# Mutations in an antibody Fv modelled against an HxlR family regulator

Target, a bacterial transcriptional regulator of the HxlR family: MKKEDSTNSINKEFLHRVCKLNEGLDLISGRWKGIILIYISENINRFSLLKLALSDKITDQTLGRQLKELEKTNLIEKTFIPGFPARVDYNLTAAGAALLPILVTLDQWAEDHYPEKNDEKS

Starting Fv, numbered sequentially along each chain: VH: QVQLVQSGAEVKKPGSSVKVSCKASGGNVVVPRDSWVRQAPGQGLEYLGYIYRIAGITRYNQKFKGRVTITADKSTSTAYMELSSLRSEDTAVYYCARDASLLRPYGLFDYWGQGTMVTVSS VL: DVVMTQSPLSLPVTLGQPASISCRSSQSLVDRYGRNNLYWFQQRPGQSPRRLIYKASDLSSGVPDRFSGSGSGTDFTLKISRVEAEDVGVYYCMQTLQSPPTFGQGTKLEIK

Co-folded model of the target and the binder:
């Protein structure tokens, strides 16, 4: 580990810690990544199955991009299944699997603090 | 493919507690939400609460807060509901139910246990 | 709590005839995504409840297509196009928009 000025090292470490929070939020950002991770955990784990589950809400291009991004960040991985036709199964990595309780906790937090508004008046 | 098997009928005195078990067989590695619902004789259905065991989260119907405890044993695929300070009005069939998915509102109450009759009489 | 009101509470029906069950909620069940958070359950005599319909109109897997759901907002209907003997039981609507989930009182369907 290269050693720099003590004050400078402390500042870099603080910025790294803030960047890790932002990196975490970015890893699951948007309307699709969290949902895709949950589907994969439930064995809806091929492009065709995910497309069917997300139906007309997502384009093939967008789904393909979301999966590529999740793979690039090591939240999912491919398993090549040889055969005719060959297929690709997606699986959660250890990092991806560790996100599941966090995602469920976030969903519950939102339910607790931002419930649907009562429709008795405006 | 998921089967929920509950513990047997119980007869209890007022002021005591009852603990009903719900053991799951089949299904995926990821365990979705388990809920508890009761039905007094000749009456409708009443929601008690749930557990998301993957995140360690429980939530209870406010009507039963303080008397209902929902727990789970990760090693045995078994959830439990304990109702304390029993009254004659707690005489009911108690059901466990499991969602098919972590995603709300998809997969709500897809699987039901056979029910456990709890009779509270002096 | 959201109050769910079913009518009728008792529904005698001749075999092969249609049946219709109404469910009304004390507030709209439409979420911010336009979905109706309304479910229908069937409980045959001596059995556990079974989900028939989710999102007001979508049939659960294995449910015969003689069952259909309709409605939006506060008013919902379950229809059976031709009642069969196996349809005897109690039918419940349930909302999940607001915690806790709440059920209607039930509609007992009987063959007359």
């Amino acid at each position: 580990m290269k050693k720099e000025d003590s004050t400078n090292s402390i500042n870099k470490e603080f910025l790294h810690r803030v960047c890790k929070l932002n990196e975490g939020l970015d890893l699951i950002s948007g309307r699709w990544k969290g949902i895709i991770l949950i589907y994969i955990s439930e064995n809806i784990n091929r492009f065709s199955l995910l497309k069917l589950a997300l139906s007309d809400k997502i384009t093939d291009q967008t789904l393909g991009r979301q999966l590529k991004e999740l793979e690039k960040t090591n939240l999912i991985e491919k398993t090549f299944i040889p055969g005719f036709p060959a297929r690709v199964d997606y699986n959660l990595t250890a990092a991806g699997a560790a996100l599941l309780p966090i995602l469920v906790t976030l969903d519950q937090w939102a339910e607790d603090h931002y419930p649907e508004k009562n429709d008795e008046k405006s | 493919q998921v089967q929920l098997v509950q513990s047997g009928a119980e007869v209890k005195k007022p002021g005591s507690s009852v603990k009903v078990s719900c053991k799951a067989s089949g299904g995926n590695v990821v365990v979705p939400r388990d809920s508890w619902v009761r039905q007094a004789p000749g009456q409708g259905l009443e929601y008690l609460g749930y557990i998301y065991r993957i995140a360690g989260i429980t939530r209870y119907n406010q009507k039963f807060k303080g008397r209902v405890t929902i727990t789970a044993d990760k090693s045995t695929s078994t959830a439990y509901m304990e109702l304390s300070s029993l009254r004659s009005e707690d005489t009911a069939v108690y059901y466990c139910a499991r969602d098919a998915s972590l995603l709300r509102p998809y997969g709500l109450f897809d699987y039901w246990g056979q029910g456990t009759m709890v009779t509270v009489s002096s | 709590d959201v109050v769910m009101t079913q009518s009728p509470l008792s529904l005698p029906v001749t075999l092969g005839q249609p049946a219709s069950i109404s469910c009304r909620s004390s507030q709209s069940l439409v979420d911010r995504y336009g979905r109706n958070n309304l479910y229908w359950f069937q409980q045959r005599p001596g059995q556990s409840p079974r989900r028939l319909i989710y999102k007001a109109s979508d049939l659960s897997s294995g449910v015969p297509d003689r069952f259909s759901g309709s409605g939006s907002g506060t008013d919902f209907t379950l229809k059976i196009s031709r009642v069969e003997a196996e349809d005897v039981g109690v039918y419940y609507c349930m909302q999940t928009l607001q915690s806790p989930p709440t059920f209607g009182q039930g509609t007992k369907l009987e063959i007359k």

All structures were computer models, and the effects on binding were predicted from them rather than measured.

## Round 1

VH Y52I/VL S99K ranked about the same as the starting design and was not kept. In CDR-H2, Ile52 retained the tyrosine's contact with target Val104 and added Gln108, which VH Arg59 lost. In CDR-L3, Ser99 had no stable partner, whereas Lys99 lay against target Glu111 and formed a salt bridge with Asp112. Despite these complementary charges, the pair brought no net gain.

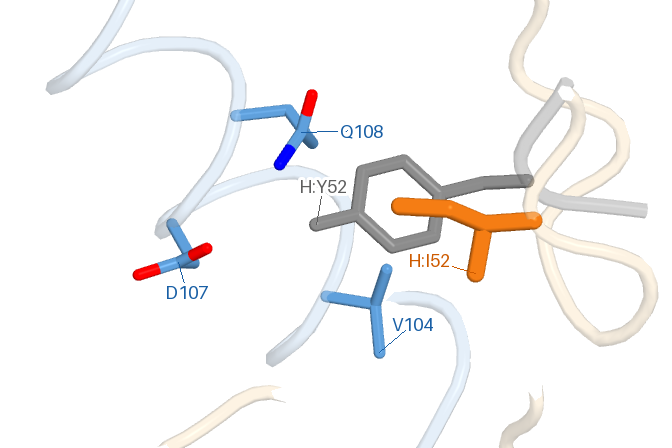
VH Y52I near target Val104, Asp107 and Gln108, with the old side chain gray, the new one orange and target residues blue. Only one of the repeated predictions is pictured each time, with dashes for its possible hydrogen bonds; the description keeps to bonds found in a majority of the models.

## Round 2

VH V29S/VL S99K was predicted to bind more tightly and became the best design so far. VL Lys99 again engaged target Glu111 and Asp112, while VH Tyr52 replaced Arg59 against target Gln108. VH position 29, in CDR-H1, made no lasting contact as either valine or serine. The serine may have helped indirectly, or Y52I may have masked a benefit of the lysine in round 1.

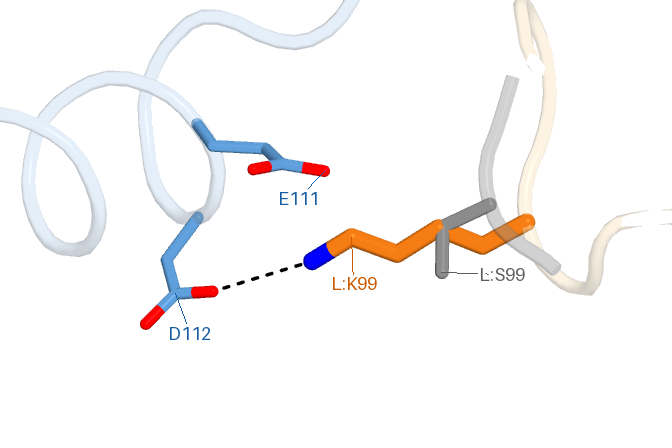
VL S99K beside target Glu111 and Asp112.

## Round 3

With VH Y52V/S101M, the Fv ranked far worse than the best design so far. The short VH Val52 only grazed target Val104 and Gln108, where the tyrosine ring had rested. In CDR-H3, Met101 gave up the serine's hydrogen bond to target Glu42 and found no other partner. Either loss could have contributed, and both mutations were discarded.

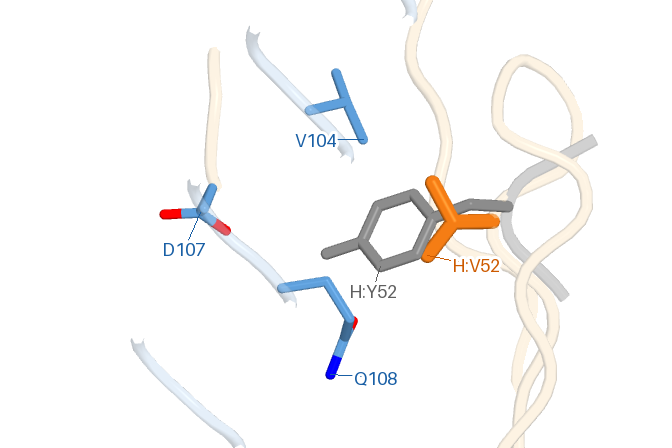
VH Y52V with target Val104, Asp107 and Gln108.

## Round 4

VH I57Q/S101R was predicted to bind far more weakly and was dropped. In CDR-H2, Ile57 had lain against target Thr105 and Gln108, while VH Ser101 had hydrogen-bonded to target Glu42. Arginine can pair with glutamate, but it needs much more room than serine. The variant could not be placed reliably on the target, so its contacts and the cause of the decline remained unknown.

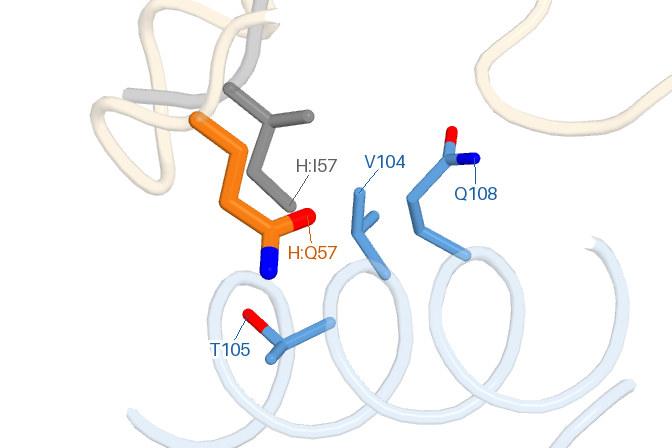
VH I57Q with target Val104, Thr105 and Gln108.

## Round 5

VH S101E/VL S28H ranked worse, leaving the round 2 design in place. VH Glu101 lost the hydrogen bond to target Glu42, and the two acids may have repelled each other. In CDR-L1, His28 met target Asn118, whereas the serine had only brushed Asp119. The Fv also shifted, separating VH Asn28 from target Glu42 and Asn43, and VH Tyr52 from target Gln108. New contacts elsewhere apparently did not compensate.

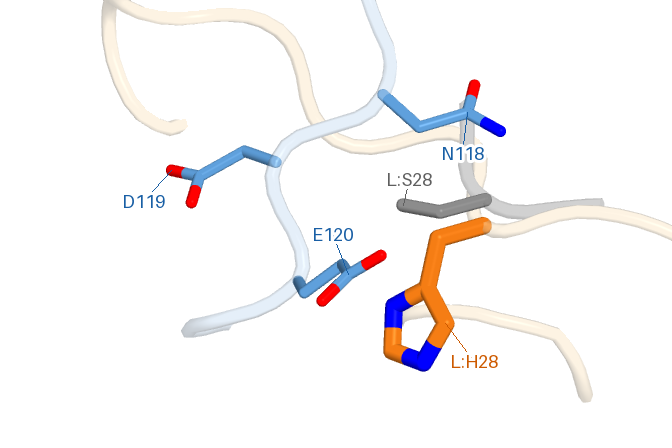
VL S28H near target Asn118, Asp119 and Glu120.

## Round 6

Far weaker binding was predicted for VH Y52T/VL K99E, which was set aside. The mutations removed the ring that covered target Val104 and Gln108 and reversed the charge facing target Glu111 and Asp112. Lost packing and repulsion were both plausible causes, but no dependable model of the complex emerged to support either.

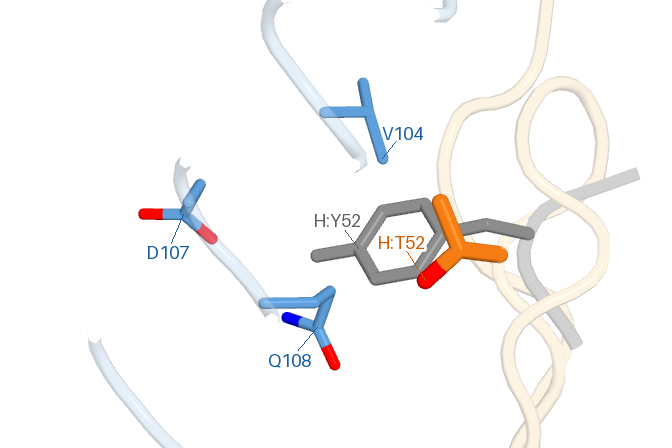
VH Y52T superimposed on the earlier design's pose, with target Val104, Asp107 and Gln108.

## Round 7

The single mutation VH L103F ranked worse and was not adopted. In CDR-H3, the phenylalanine touched the same target residues as the leucine: Ile35, Ile38 and Tyr39. Meanwhile, VH Leu102 lost target Val104, VH Asn28 lost target Glu42, and contact with target Leu100 passed from VH Val30 to Val31. In this background, the larger side chain seemed to disturb its neighbours without gaining a partner.

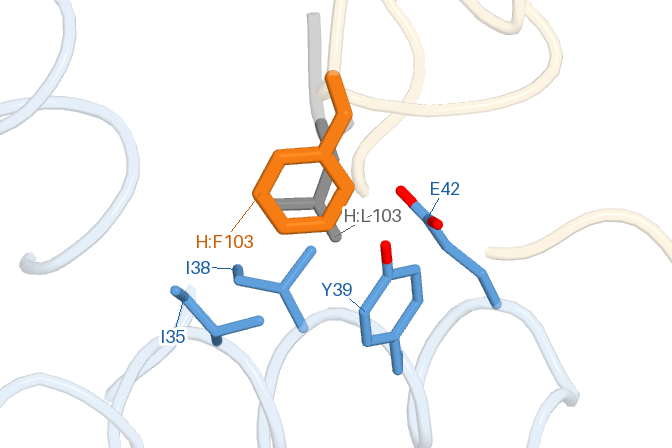
VH L103F among target Ile35, Ile38, Tyr39 and Glu42.

## Round 8

VH Y52F/VL S28A left predicted binding essentially unchanged and was not carried forward. VH Phe52 preserved both contacts with target Val104 and Gln108, suggesting that the tyrosine's hydroxyl mattered little. VL Ala28 gave up only a marginal contact with target Asp119. Elsewhere, VL Gln27 gained a hydrogen bond to target Asn118, and VH Arg104 lost its salt bridge to target Asp107.

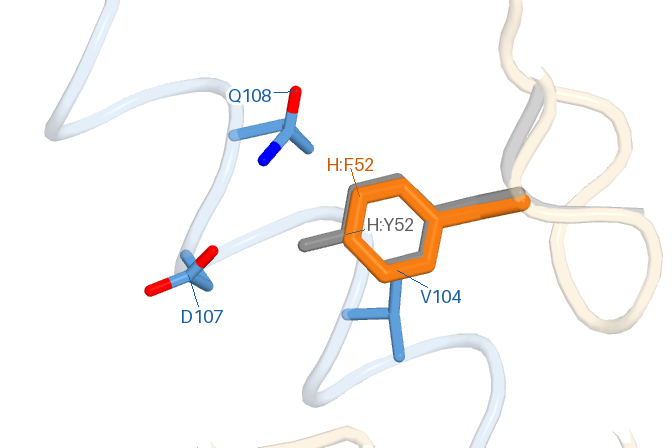
VH Y52F beside target Val104, Asp107 and Gln108.

## Round 9

VH L102F was predicted to bind more tightly, making it the best design so far. The CDR-H3 phenylalanine kept the leucine's contacts with target Ile38 and Val104 and its backbone hydrogen bond to Glu42, and also reached target Asp107. The broader ring probably filled the space between these helical residues more completely. Nearby, VH Ser29 and Val31 took over contacts with target Glu42 and Leu100, respectively. Because the mutation came alone, the gain could be assigned to it.

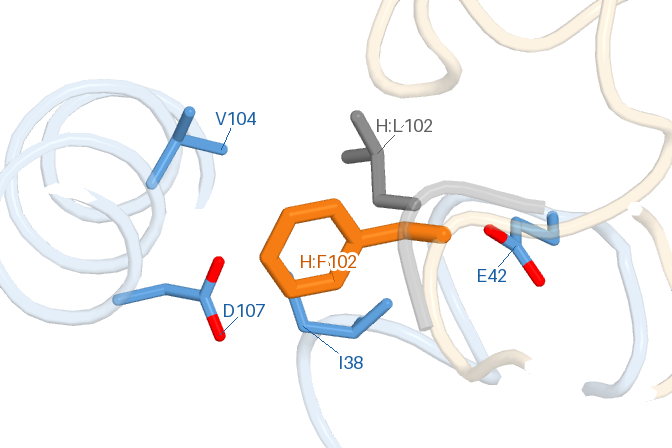
VH L102F among target Ile38, Glu42, Val104 and Asp107.

## Round 10

VH P32K/F102N ranked far worse than the round 9 design and was rejected. In CDR-H1, Lys32 only skimmed target Glu42, as the proline had, and formed no salt bridge. VH Asn102 lost the contacts with target Ile38, Val104 and Asp107, along with the backbone hydrogen bond to Glu42. Placing a small polar group in this largely hydrophobic site was the likelier cause, although removing the proline could also have altered its loop.

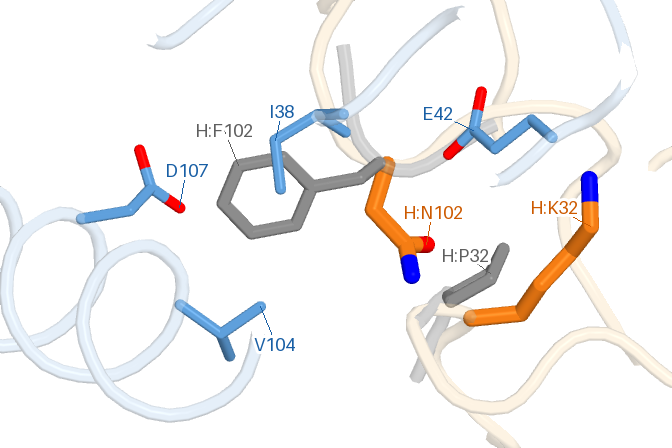
VH P32K/F102N with target Ile38, Glu42, Val104 and Asp107.

## Round 11

The Fv carrying VH I54M/VL L97Y was predicted to bind more weakly and was not kept. In CDR-H2, Ile54 had spanned target Leu100, Pro101 and Val104, but methionine touched only Pro101. In CDR-L3, Tyr97 stayed against target Glu116 and added a hydrogen bond to the Lys117 backbone, while VL Asp31 came close to the like-charged target Glu116. Lost hydrophobic packing, perhaps with some repulsion, appeared to outweigh the new bond.

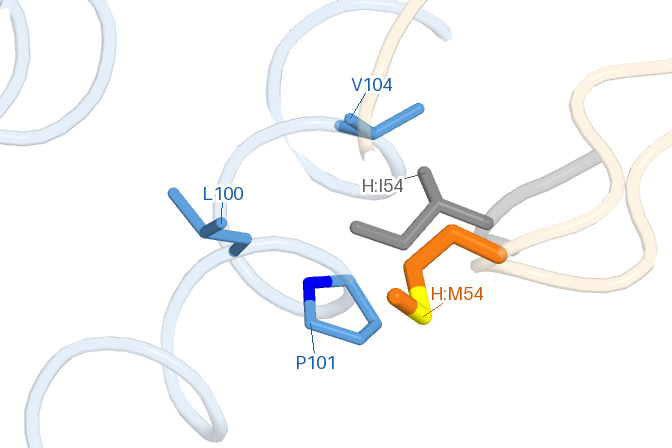
VH I54M near target Leu100, Pro101 and Val104.

## Round 12

VH Y52G/VL D31E ranked far worse and was discarded. Glycine removed the VH side chain that had covered target Val104 and Gln108, and may have loosened CDR-H2. In CDR-L1, a longer acid replaced an aspartate already touching target Glu116, possibly increasing repulsion. Both explanations were tentative because the variant's position on the target was uncertain.

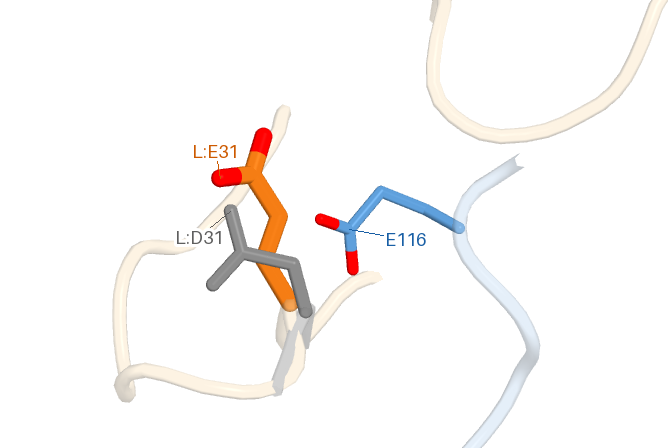
VL D31E superimposed on the earlier design's pose, with target Glu116.

## Round 13

For VH I54W/VL V30K, predicted binding was far weaker, and the round 9 design stood. Like methionine, VH Trp54 retained target Pro101 but lost Leu100 and Val104. VL position 30, previously without a stable partner, now met target Asp119 and formed a hydrogen bond between the two backbones. Together with round 11, this suggested that compact, branched isoleucine fitted the target helix better than longer or bulkier groups.

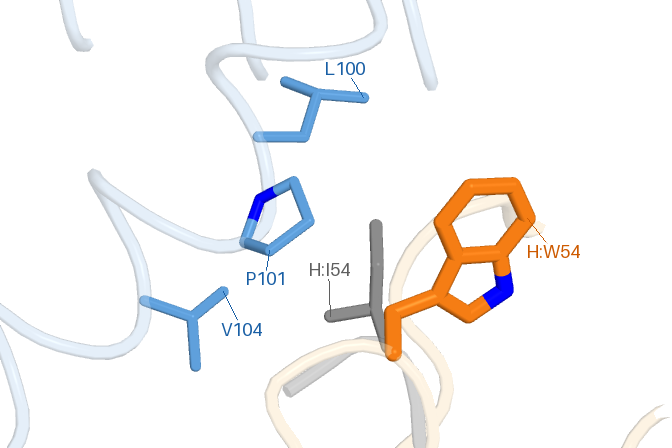
VH I54W near target Leu100, Pro101 and Val104.

## Round 14

VH L103F/VL N37W ranked better and became the best design so far. VH Leu103 had by now been touching only target Ile38 and Tyr39, and phenylalanine restored the contact with Ile35. VL position 37, in CDR-L1, had no persistent target contact before or after. New hydrogen bonds joined VH Ser29 to the target Ser41 backbone and the VL Ser28 backbone to target Asn118, which VL Gln27 released.

L103F alone had ranked worse in round 7. The different outcome could have reflected the neighbouring VH Phe102, an indirect effect of VL Trp37 on loop shape, or both, so neither mutation could be credited separately.

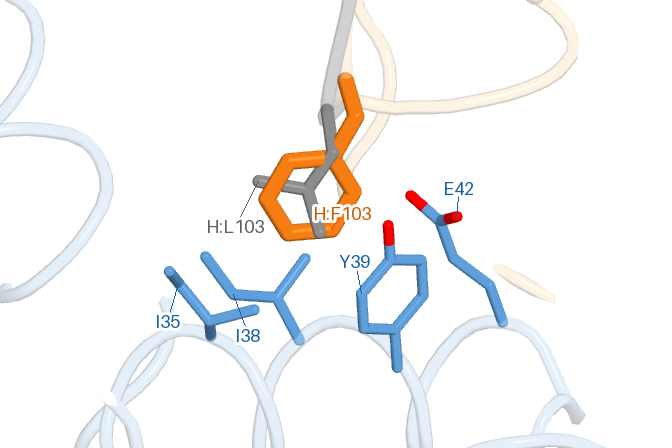
VH L103F with target Ile35, Ile38, Tyr39 and Glu42.

## Round 15

VH V31Y/A55I was predicted to bind far more weakly and was dropped. Neither larger side chain found a new partner: VH Tyr31 remained on target Leu100, and VH Ile55 on target Pro101 and Val104. However, VH Ser29 lost target Ser41 and Glu42, and VH Ile54 lost target Leu100. The added bulk may have pushed neighbouring parts of CDR-H1 and CDR-H2 away.

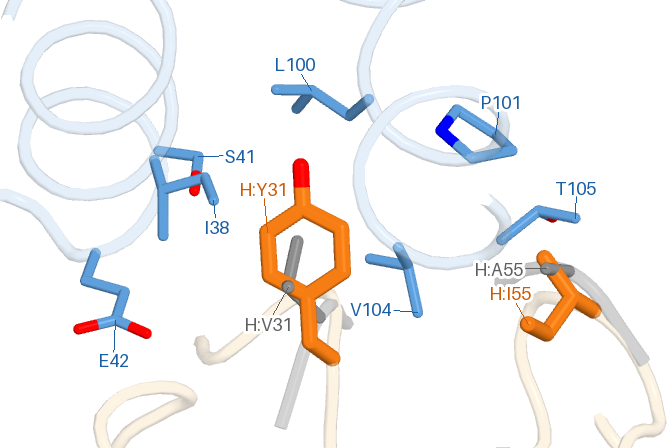
VH V31Y/A55I with target residues including Ser41, Glu42, Leu100, Pro101 and Val104.

## Round 16

VH Y50F/A55V ranked about level with the best design so far and did not replace it. Lacking a hydroxyl, VH Phe50 lost the hydrogen bond to target Gln108 and scarcely reached that residue. VH Val55 kept target Pro101 but lost Val104. Although VH Arg59 replaced Tyr52 against target Gln108, the contacts did not clearly explain why these losses were tolerated.

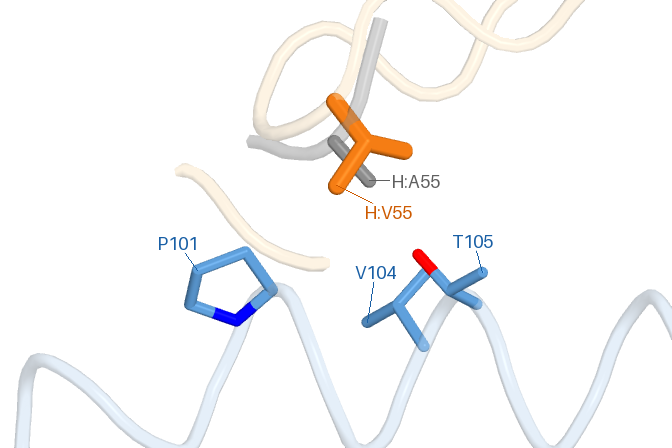
VH A55V beside target Pro101, Val104 and Thr105.

## Final design and target preferences

The round 14 design was the best overall. It carried VH V29S/L102F/L103F and VL N37W/S99K, ranked far better than the start and had a confidently modelled interface.

Final sequence: VH: QVQLVQSGAEVKKPGSSVKVSCKASGGNSVVPRDSWVRQAPGQGLEYLGYIYRIAGITRYNQKFKGRVTITADKSTSTAYMELSSLRSEDTAVYYCARDASFFRPYGLFDYWGQGTMVTVSS VL: DVVMTQSPLSLPVTLGQPASISCRSSQSLVDRYGRNWLYWFQQRPGQSPRRLIYKASDLSSGVPDRFSGSGSGTDFTLKISRVEAEDVGVYYCMQTLQKPPTFGQGTKLEIK

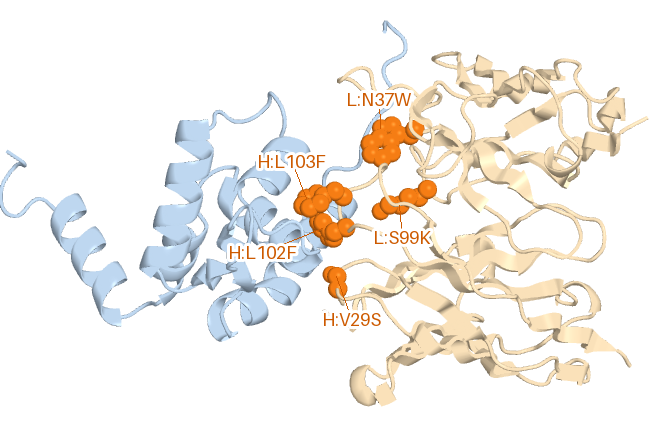
The final complex, with the target pale blue, the binder pale orange and side chains that differ from the start as orange spheres.

The predictions favored hydrophobic coverage of the target's helical surface. The clearest case was VH Phe102, bridging target Ile38 and Val104. VH Phe103 covered target Ile35, Ile38 and Tyr39, but was favored only alongside VH Phe102 and VL Trp37. In CDR-H2, Ile54, Ile57 and an aromatic residue at 52 covered the target from Leu100 to Gln108, although isoleucine at 52 appeared tolerable.

Around this core, the favored designs kept the small VH Ser101 hydrogen-bonded to target Glu42 and placed positive charges, VH Arg59 and VL Lys99, by target Asp112 and Glu111. The VH Tyr50 hydrogen bond seemed dispensable, and extra VL contacts with the target loop from Glu116 to Asp119 did not rescue variants that lost core contacts.

Mostly on the evidence of paired mutations, the predictions argued against small side chains at VH 52, a small polar one at VH 102, longer or charged ones at VH 101, and added bulk at VH 54 or at VH 31 and 55 together. They also disfavored variants with glutamate at VL 31 or 99, facing the target's own acidic residues.